The target is a type II toxin-antitoxin system PemK/MazF family toxin from Lactobacillales: MEPMELYIADVPFDENNQSKIRPALVVEVKSKYVTLFKITSQYTHKSETIKELYYPIKDWHAAGLKTASYVDTHRTYDVTKAAVFNRRPLGKLTAHDIMSLYEFIQKKH

The starting binder is a nanobody of 125 residues: QLQLQESGPGLVKPSETLSLTCTVSGGSVNKFLYYWGWIRQPPGKGLEWIGHIHYLGSAYYNPSLENRVTISVDTSKNQFSLKLSSVTAADTAVYYCARGNVMKKPDSPDGFDYRGQGTLVTVSS

The two are predicted to dock like this:
């Protein structure tokens, strides 16, 4: 498991004790925990305020995703490594997307 | 435990370049979630944000300084640096290197979560 790889993970909701199995971007790997951003393909149903924090992945097919997808940058999540279900990643963000994601976060936050 | 240590000359002549290095220990500069920056405090004044850099090489500067400032990162030495050219007496300050989280506003001294002890740089003829 390396930074900037995509996995299927069990990620908590913001407002309750529930969670959802979904694509996620690993941004930091610690001994027992990983830090994630959520990945979503459901852009058009969100408010304009929420959409301002969704980074559109440019090379999503090359990264191993099946459809146009977004990094939800409103917050990170720390989860145990047990919450990450795949032994192998779906893929990895391209170098272009890694740089563009940082620049997006810098501009919007 | 993360530590940041400033190093460089404490005395710089007017019109010359101020050059400082920050050595990072107990952590790595090569992390997506963090940026590395410089702030300063002139005598009797508040803290001023100078700029910051991400390890991928993307840098942002205070508009008041951007024509004179360069911040660089060296991941192989786990260091980042400040160069401020054409200095005057107004550049006399305590300089701090610092780390911040990319999820925070990085254009303010309050956006950094760790900083070094600081080093006084005096600009004098």

The site centres on a target helix carrying Ile98, Met99, Leu101, Tyr102, Ile105 and Gln106, flanked by strand residues Met4, Val27, Glu28, Thr35 and Phe37 and loop residues Arg75 and His109. From the binder's CDR1, Phe32 sits between helix and strands, Leu33 rests on the strands, and Lys31 forms a salt bridge with target Glu28. CDR2 lies along the helix, while CDR3 covers its far end and the neighbouring loops.

Numbering is sequential along each chain and follows no antibody scheme. All structures and outcomes here come from computation, and none reflects a measured affinity.

## Candidate 1: positions 60 and 103

Changing binder tyrosine 60 to leucine and methionine 103 to valine is predicted to be tolerated, and the starting design stays the incumbent. Leu60 in CDR2 only grazes target Gln106, where the tyrosine rested. Val103 in CDR3 loses target Arg75 and Ile105 but keeps Phe37 and His109, adding a backbone hydrogen bond to the latter. Binder Tyr34 also gains a hydrogen bond to target Glu28, so gains may be offsetting losses.

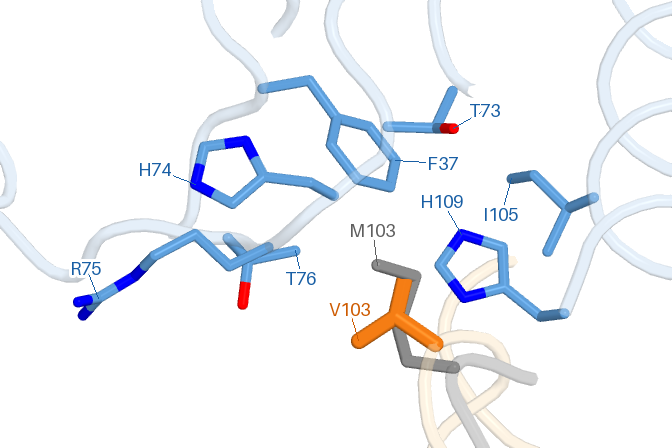
Methionine 103 to valine near target Phe37, Arg75, Ile105 and His109, with the old side chain gray, the new one orange and target residues blue. The close-ups each come from a single predicted structure, whose polar contacts are dashed; the text goes by what most predictions agree on, which may be fewer bonds.

## Candidate 2: positions 32 and 103

Phenylalanine 32 to valine with methionine 103 to leucine is predicted to be severely damaging. Binder Phe32 fills a hydrophobic pocket lined by target Met4, Val27, Ile98, Leu101, Tyr102 and Ile105, of which valine reaches only Ile98. The binder shifts, its Leu103 moves into part of that pocket, and the salt bridge to target Glu28 breaks. Losing the ring is a plausible cause, though this pair cannot separate the mutations.

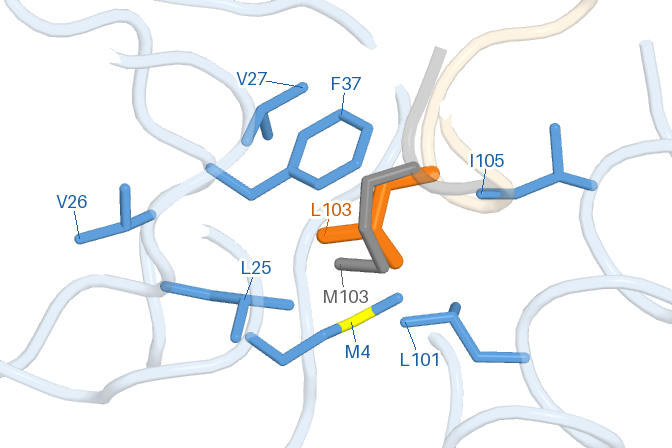
Methionine 103 to leucine near target Met4, Leu25, Val27 and Leu101, with the old binder laid onto the new pose.

## Candidate 3: position 32

On its own, phenylalanine 32 to tyrosine is predicted to be damaging. The ring leaves the pocket and touches just Ala95 and Ile98 of the target. The pose moves, costing binder Lys31 its salt bridge and Leu33 its seat on the strands. The pocket probably has no good place for a buried hydroxyl.

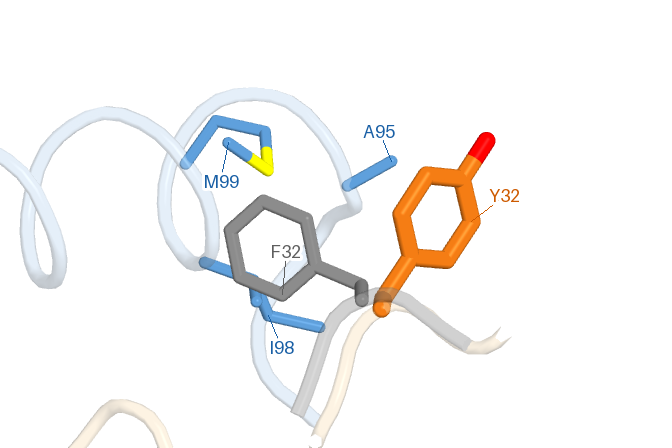
Phenylalanine 32 to tyrosine beside target Ala95, Ile98 and Met99, with the old binder laid onto the new pose.

## Candidate 4: positions 56 and 60

In CDR2, leucine 56 to tryptophan and tyrosine 60 to asparagine are together predicted to be highly damaging. The original side chains lie against target Ile98 and Met99, and against Gln106, respectively. The candidate cannot be placed reliably, so there are no new contacts to read. Since position 60 has already accepted leucine, I suspect the bulky indole.

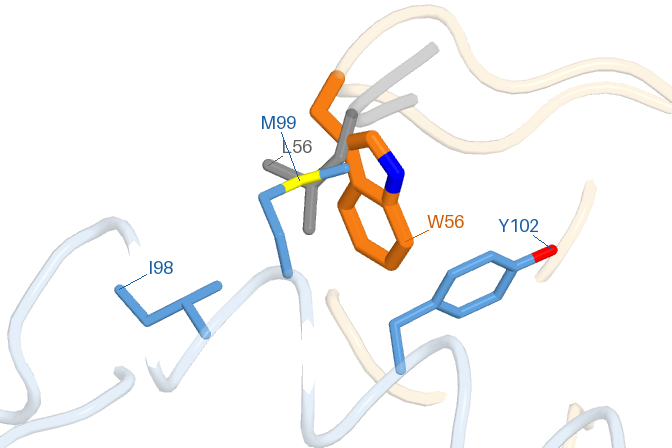
Leucine 56 to tryptophan with target Ile98, Met99 and Tyr102.

## Candidate 5: position 105

Lysine 105 to arginine in CDR3 is predicted to be tolerated, without displacing the incumbent. The lysine leans on target His109, whereas arginine hardly reaches it. The positive charge is preserved, and the weakened contact seems to matter little.

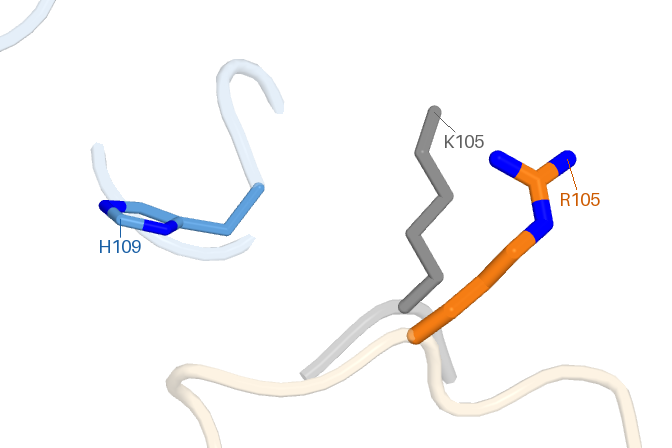
Lysine 105 to arginine next to target His109.

## Candidate 6: positions 32 and 56

For phenylalanine 32 to tryptophan with leucine 56 to asparagine, the predicted effect is damaging. Trp32 stays in the pocket, reaches target Phe37 and hydrogen bonds to the backbone of Ile98. Asn56 gives up the leucine's packing against target Ile98 and Met99, merely brushing Met99 and Tyr102. That lost hydrophobic cover may be the cost, but the tryptophan could contribute too.

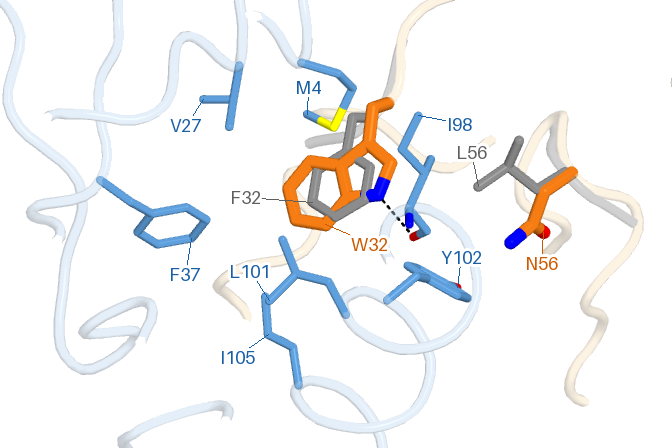
Phenylalanine 32 to tryptophan and leucine 56 to asparagine, with target Met4, Val27, Phe37, Ile98 and Tyr102.

## Candidate 7: position 33

Mutating leucine 33 to proline is predicted to be severely damaging. The leucine covers target Val27 and Thr35, and with proline no dependable pose emerges. Proline has less reach and restricts the backbone, so it may also disturb the binder's adjacent Phe32.

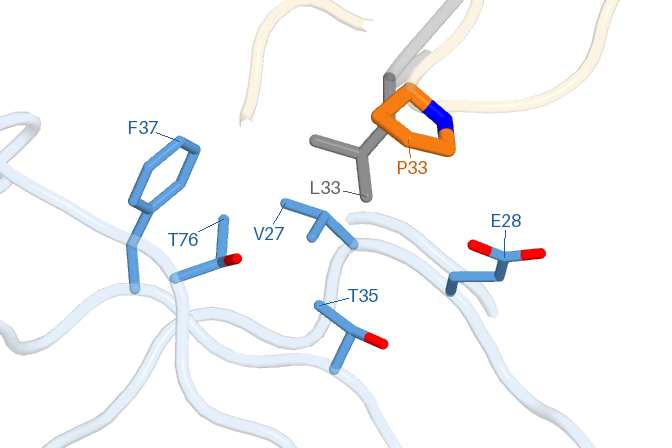
Leucine 33 to proline, laid onto the incumbent's pose, near target Val27, Glu28 and Thr35.

## Candidate 8: positions 52 and 54

Histidine 52 to asparagine and histidine 54 to asparagine, both in CDR2, are predicted to be damaging as a pair. Position 52 loses its hydrogen bond to target Gln106, while position 54 still touches Tyr102. Binder Phe32 and Leu56 also slip off target Ile98. Asparagine can hydrogen bond, but at position 52 it may be too short to do so.

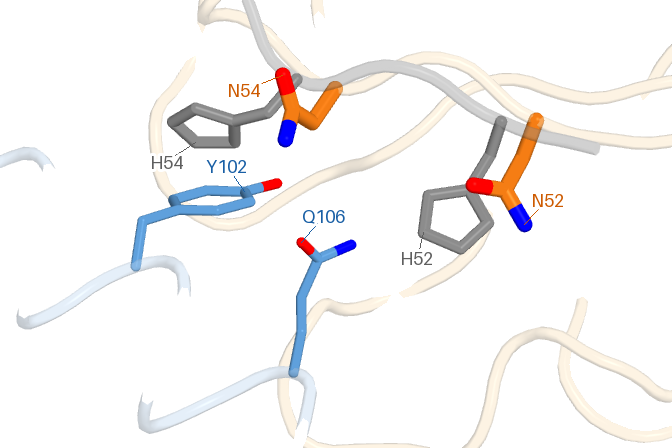
Histidines 52 and 54 to asparagine, with target Tyr102 and Gln106.

## Candidate 9: positions 33 and 105

This candidate combines leucine 33 to asparagine with lysine 105 to glutamine and is predicted to be very damaging. Where the incumbent uses these residues against target Val27, Thr35 and His109, the candidate has no trustworthy placement. A polar amide facing Val27 is the likelier problem, given how little the His109 contact seemed to matter in candidate 5.

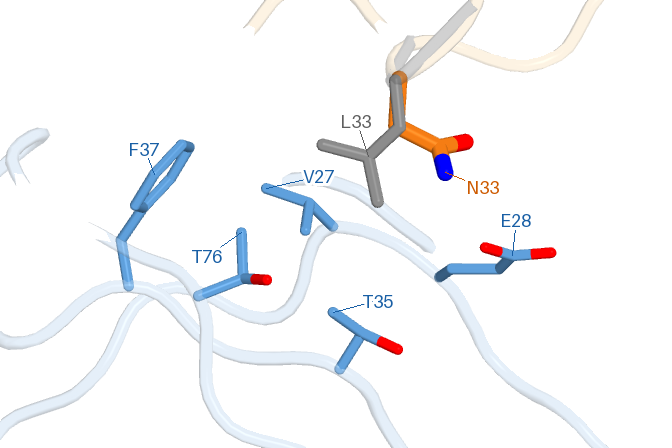
Leucine 33 to asparagine, laid onto the incumbent's pose, near target Val27, Thr35 and Phe37.

## Candidate 10: positions 33 and 102

With leucine 33 to aspartate and valine 102 to leucine, the prediction is severely damaging. Binder Val102 normally sits against target Tyr102 and Ile105, but this complex is too uncertain to show what leucine does there. Aspartate would put a negative charge on a largely nonpolar patch close to target Glu28, which could be enough to explain the result.

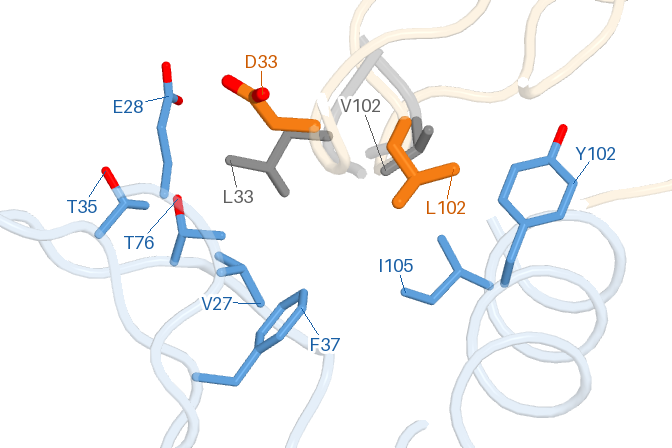
Leucine 33 to aspartate and valine 102 to leucine, laid onto the incumbent's pose, with target Val27, Glu28, Tyr102 and Ile105.

## Candidate 11: positions 32 and 102

Phenylalanine 32 to tyrosine, now with valine 102 to tryptophan, is predicted to be highly damaging. Both original residues touch target Tyr102 and Ile105, and no convincing pose survives their replacement. Tyrosine alone was less harmful, which suggests that the indole adds trouble, perhaps by crowding the helix.

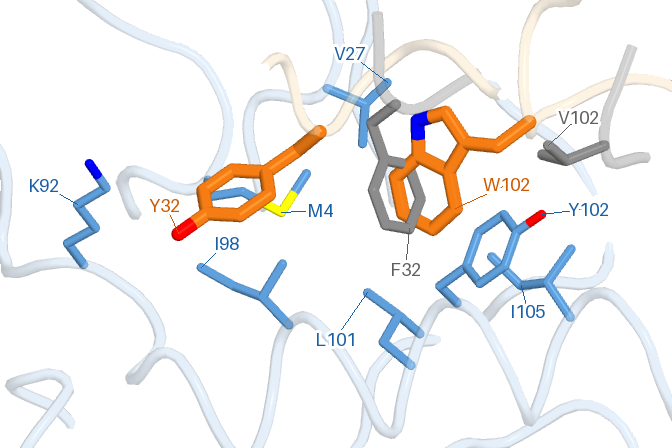
Phenylalanine 32 to tyrosine and valine 102 to tryptophan, with target Met4, Val27, Ile98, Tyr102 and Ile105.

## Candidate 12: position 103

The single mutation of methionine 103 to serine is predicted to be severely damaging. Methionine spans target Phe37, Arg75, Ile105 and His109, while serine keeps only His109. Valine was accepted here in candidate 1, so the need appears to be for some nonpolar bulk, which serine lacks.

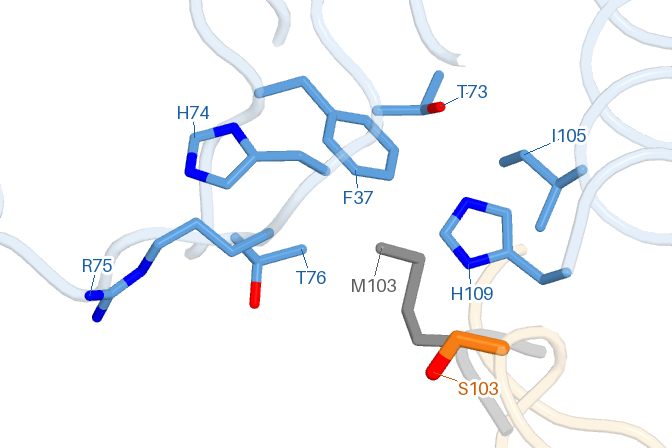
Methionine 103 to serine among target Phe37, Arg75, Ile105 and His109.

## Candidate 13: positions 33 and 52

Pairing leucine 33 to aspartate with histidine 52 to serine is predicted to be very damaging. The mutations remove side chains that cover target Val27 and Thr35 and hydrogen bond to Gln106, and the binder's placement becomes unreliable. Either could contribute, but every replacement of Leu33 so far has ended this way.

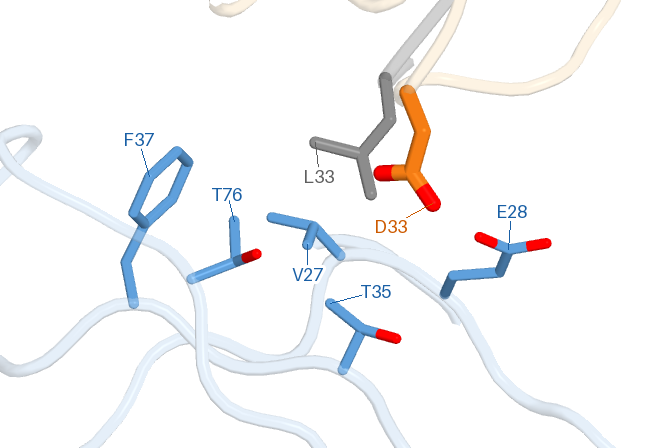
Leucine 33 to aspartate, laid onto the incumbent's pose, near target Val27, Glu28 and Thr35.

## Candidate 14: positions 60 and 105

Tyrosine 60 to alanine and lysine 105 to glycine are predicted to be tolerated, leaving the starting design as incumbent. Ala60 has no lasting contact with target Gln106, and Gly105 scarcely meets His109. Since both side chains can be stripped at little apparent cost, their contacts are probably peripheral.

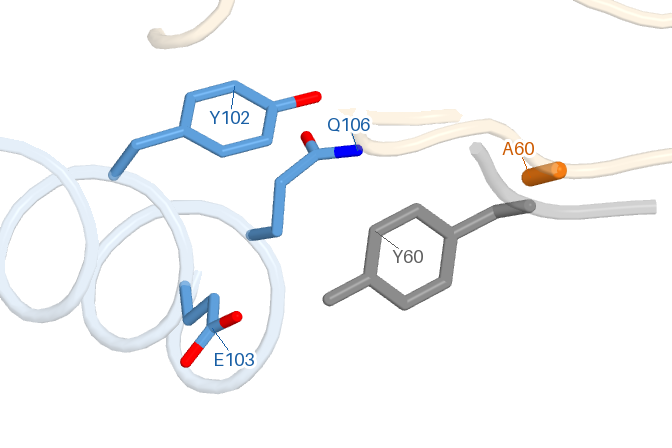
Tyrosine 60 to alanine near target Tyr102, Glu103 and Gln106.

## Candidate 15: position 103

Taken alone, methionine 103 to leucine is predicted to be advantageous, and this candidate becomes the incumbent. Leucine touches the same target residues: Phe37, Arg75, Ile105 and His109. Elsewhere binder Tyr34 gains a hydrogen bond to target Glu28, and some packing contacts come and go. The contacts do not clearly explain the gain, though a less flexible side chain may fill the space more cheaply. The result also points to Val32 as the problem in candidate 2.

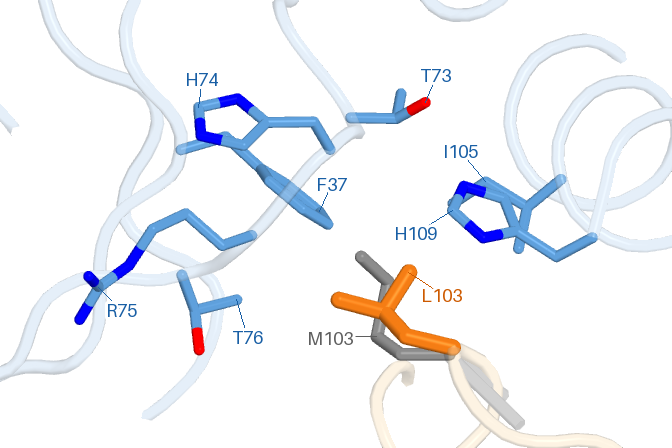
Methionine 103 to leucine among target Phe37, Arg75, Ile105 and His109.

## Candidate 16: position 35

Added to Leu103, tyrosine 35 to arginine in CDR1 is predicted to be advantageous and is carried forward. The tyrosine has no persistent target contact, whereas arginine hydrogen bonds to target Tyr102 and Gln106. Its length and hydrogen bond donors seem well suited to these polar groups on the helix. Binder His52 also has its bond to Gln106 back, while the bond from Tyr34 to target Glu28 disappears.

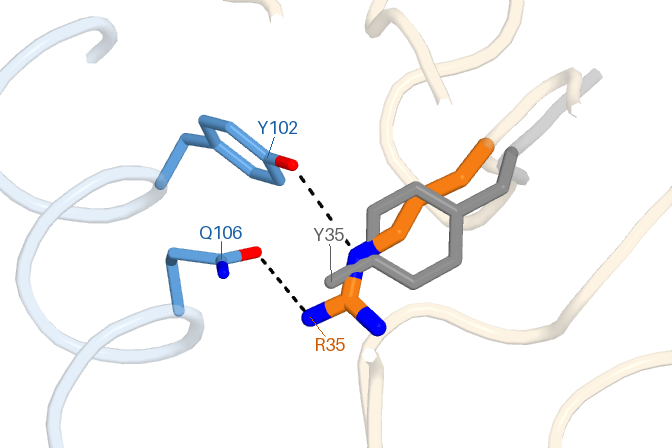
Tyrosine 35 to arginine with target Tyr102 and Gln106.

## Candidate 17: position 56

On the incumbent carrying Arg35 and Leu103, leucine 56 to glycine is predicted to be severely damaging. Leucine covers target Ile98 and Met99, while glycine only skims Met99. Exposing that hydrophobic patch is the likely cost, and glycine may loosen CDR2 as well.

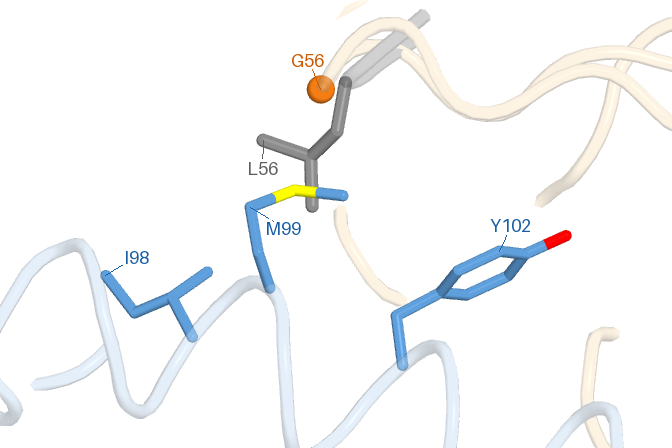
Leucine 56 to glycine beside target Ile98, Met99 and Tyr102.

## Candidate 18: positions 58 and 102

Serine 58 to isoleucine with valine 102 to isoleucine is predicted to be advantageous, and both join the incumbent. Ser58 in CDR2 touches only target Tyr102, while isoleucine extends to Met99 and Glu103. Binder Ile102 keeps the valine's partners, target Tyr102 and Ile105. Elsewhere binder Phe32 regains target Val27, and Leu56 loses Met99. The broader packing at position 58 is an appealing explanation, but neither mutation is tested alone.

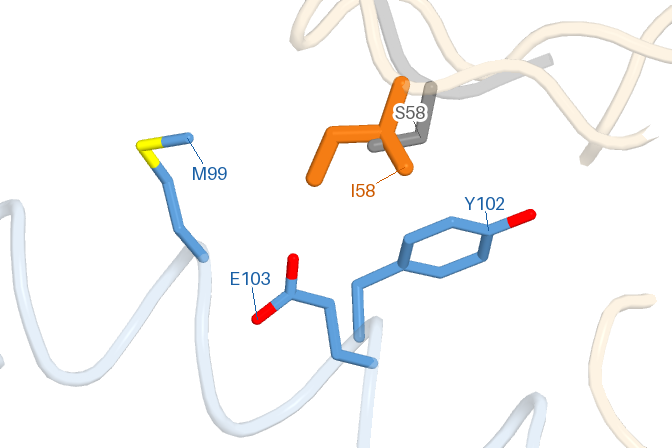
Serine 58 to isoleucine with target Met99, Tyr102 and Glu103.

## The resulting design

The best design overall is candidate 18: QLQLQESGPGLVKPSETLSLTCTVSGGSVNKFLYRWGWIRQPPGKGLEWIGHIHYLGIAYYNPSLENRVTISVDTSKNQFSLKLSSVTAADTAVYYCARGNILKKPDSPDGFDYRGQGTLVTVSS

It carries tyrosine 35 to arginine, serine 58 to isoleucine, valine 102 to isoleucine and methionine 103 to leucine. It is predicted to be far better than the starting design, and its interface is modelled with confidence.

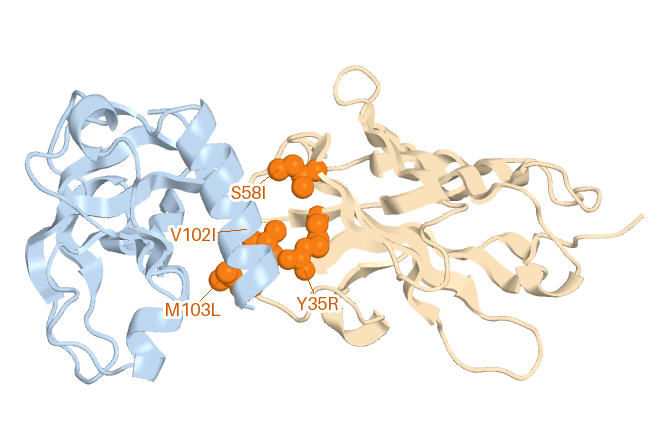
The whole final complex, with the target pale blue, the binder pale orange and the side chains that differ from the start as orange spheres.

## What this target wants

The predictions favor a hydrophobic core built on CDR1, with binder Phe32 in the pocket between the target's helix and strands and Leu33 over target Val27 and Thr35. Two more nonpolar side chains support it: Leu56 against target Ile98, and Leu103 among target Phe37, Arg75, Ile105 and His109. Isoleucines at binder positions 58 and 102 are favored as a pair along the helix.

Around that core, the predictions favor polar side chains long enough to reach target Gln106, as binder Arg35 and His52 do. The salt bridge from binder Lys31 to target Glu28 persists, though it is never tested directly. Binder positions 60 and 105 appear to leave room for variation.

The changes to avoid are tyrosine or, probably, valine at position 32, proline or a polar residue at 33, glycine at 56 and serine at 103. Tryptophan at 56 or 102 also looks unfavorable, although that evidence comes only from paired mutations.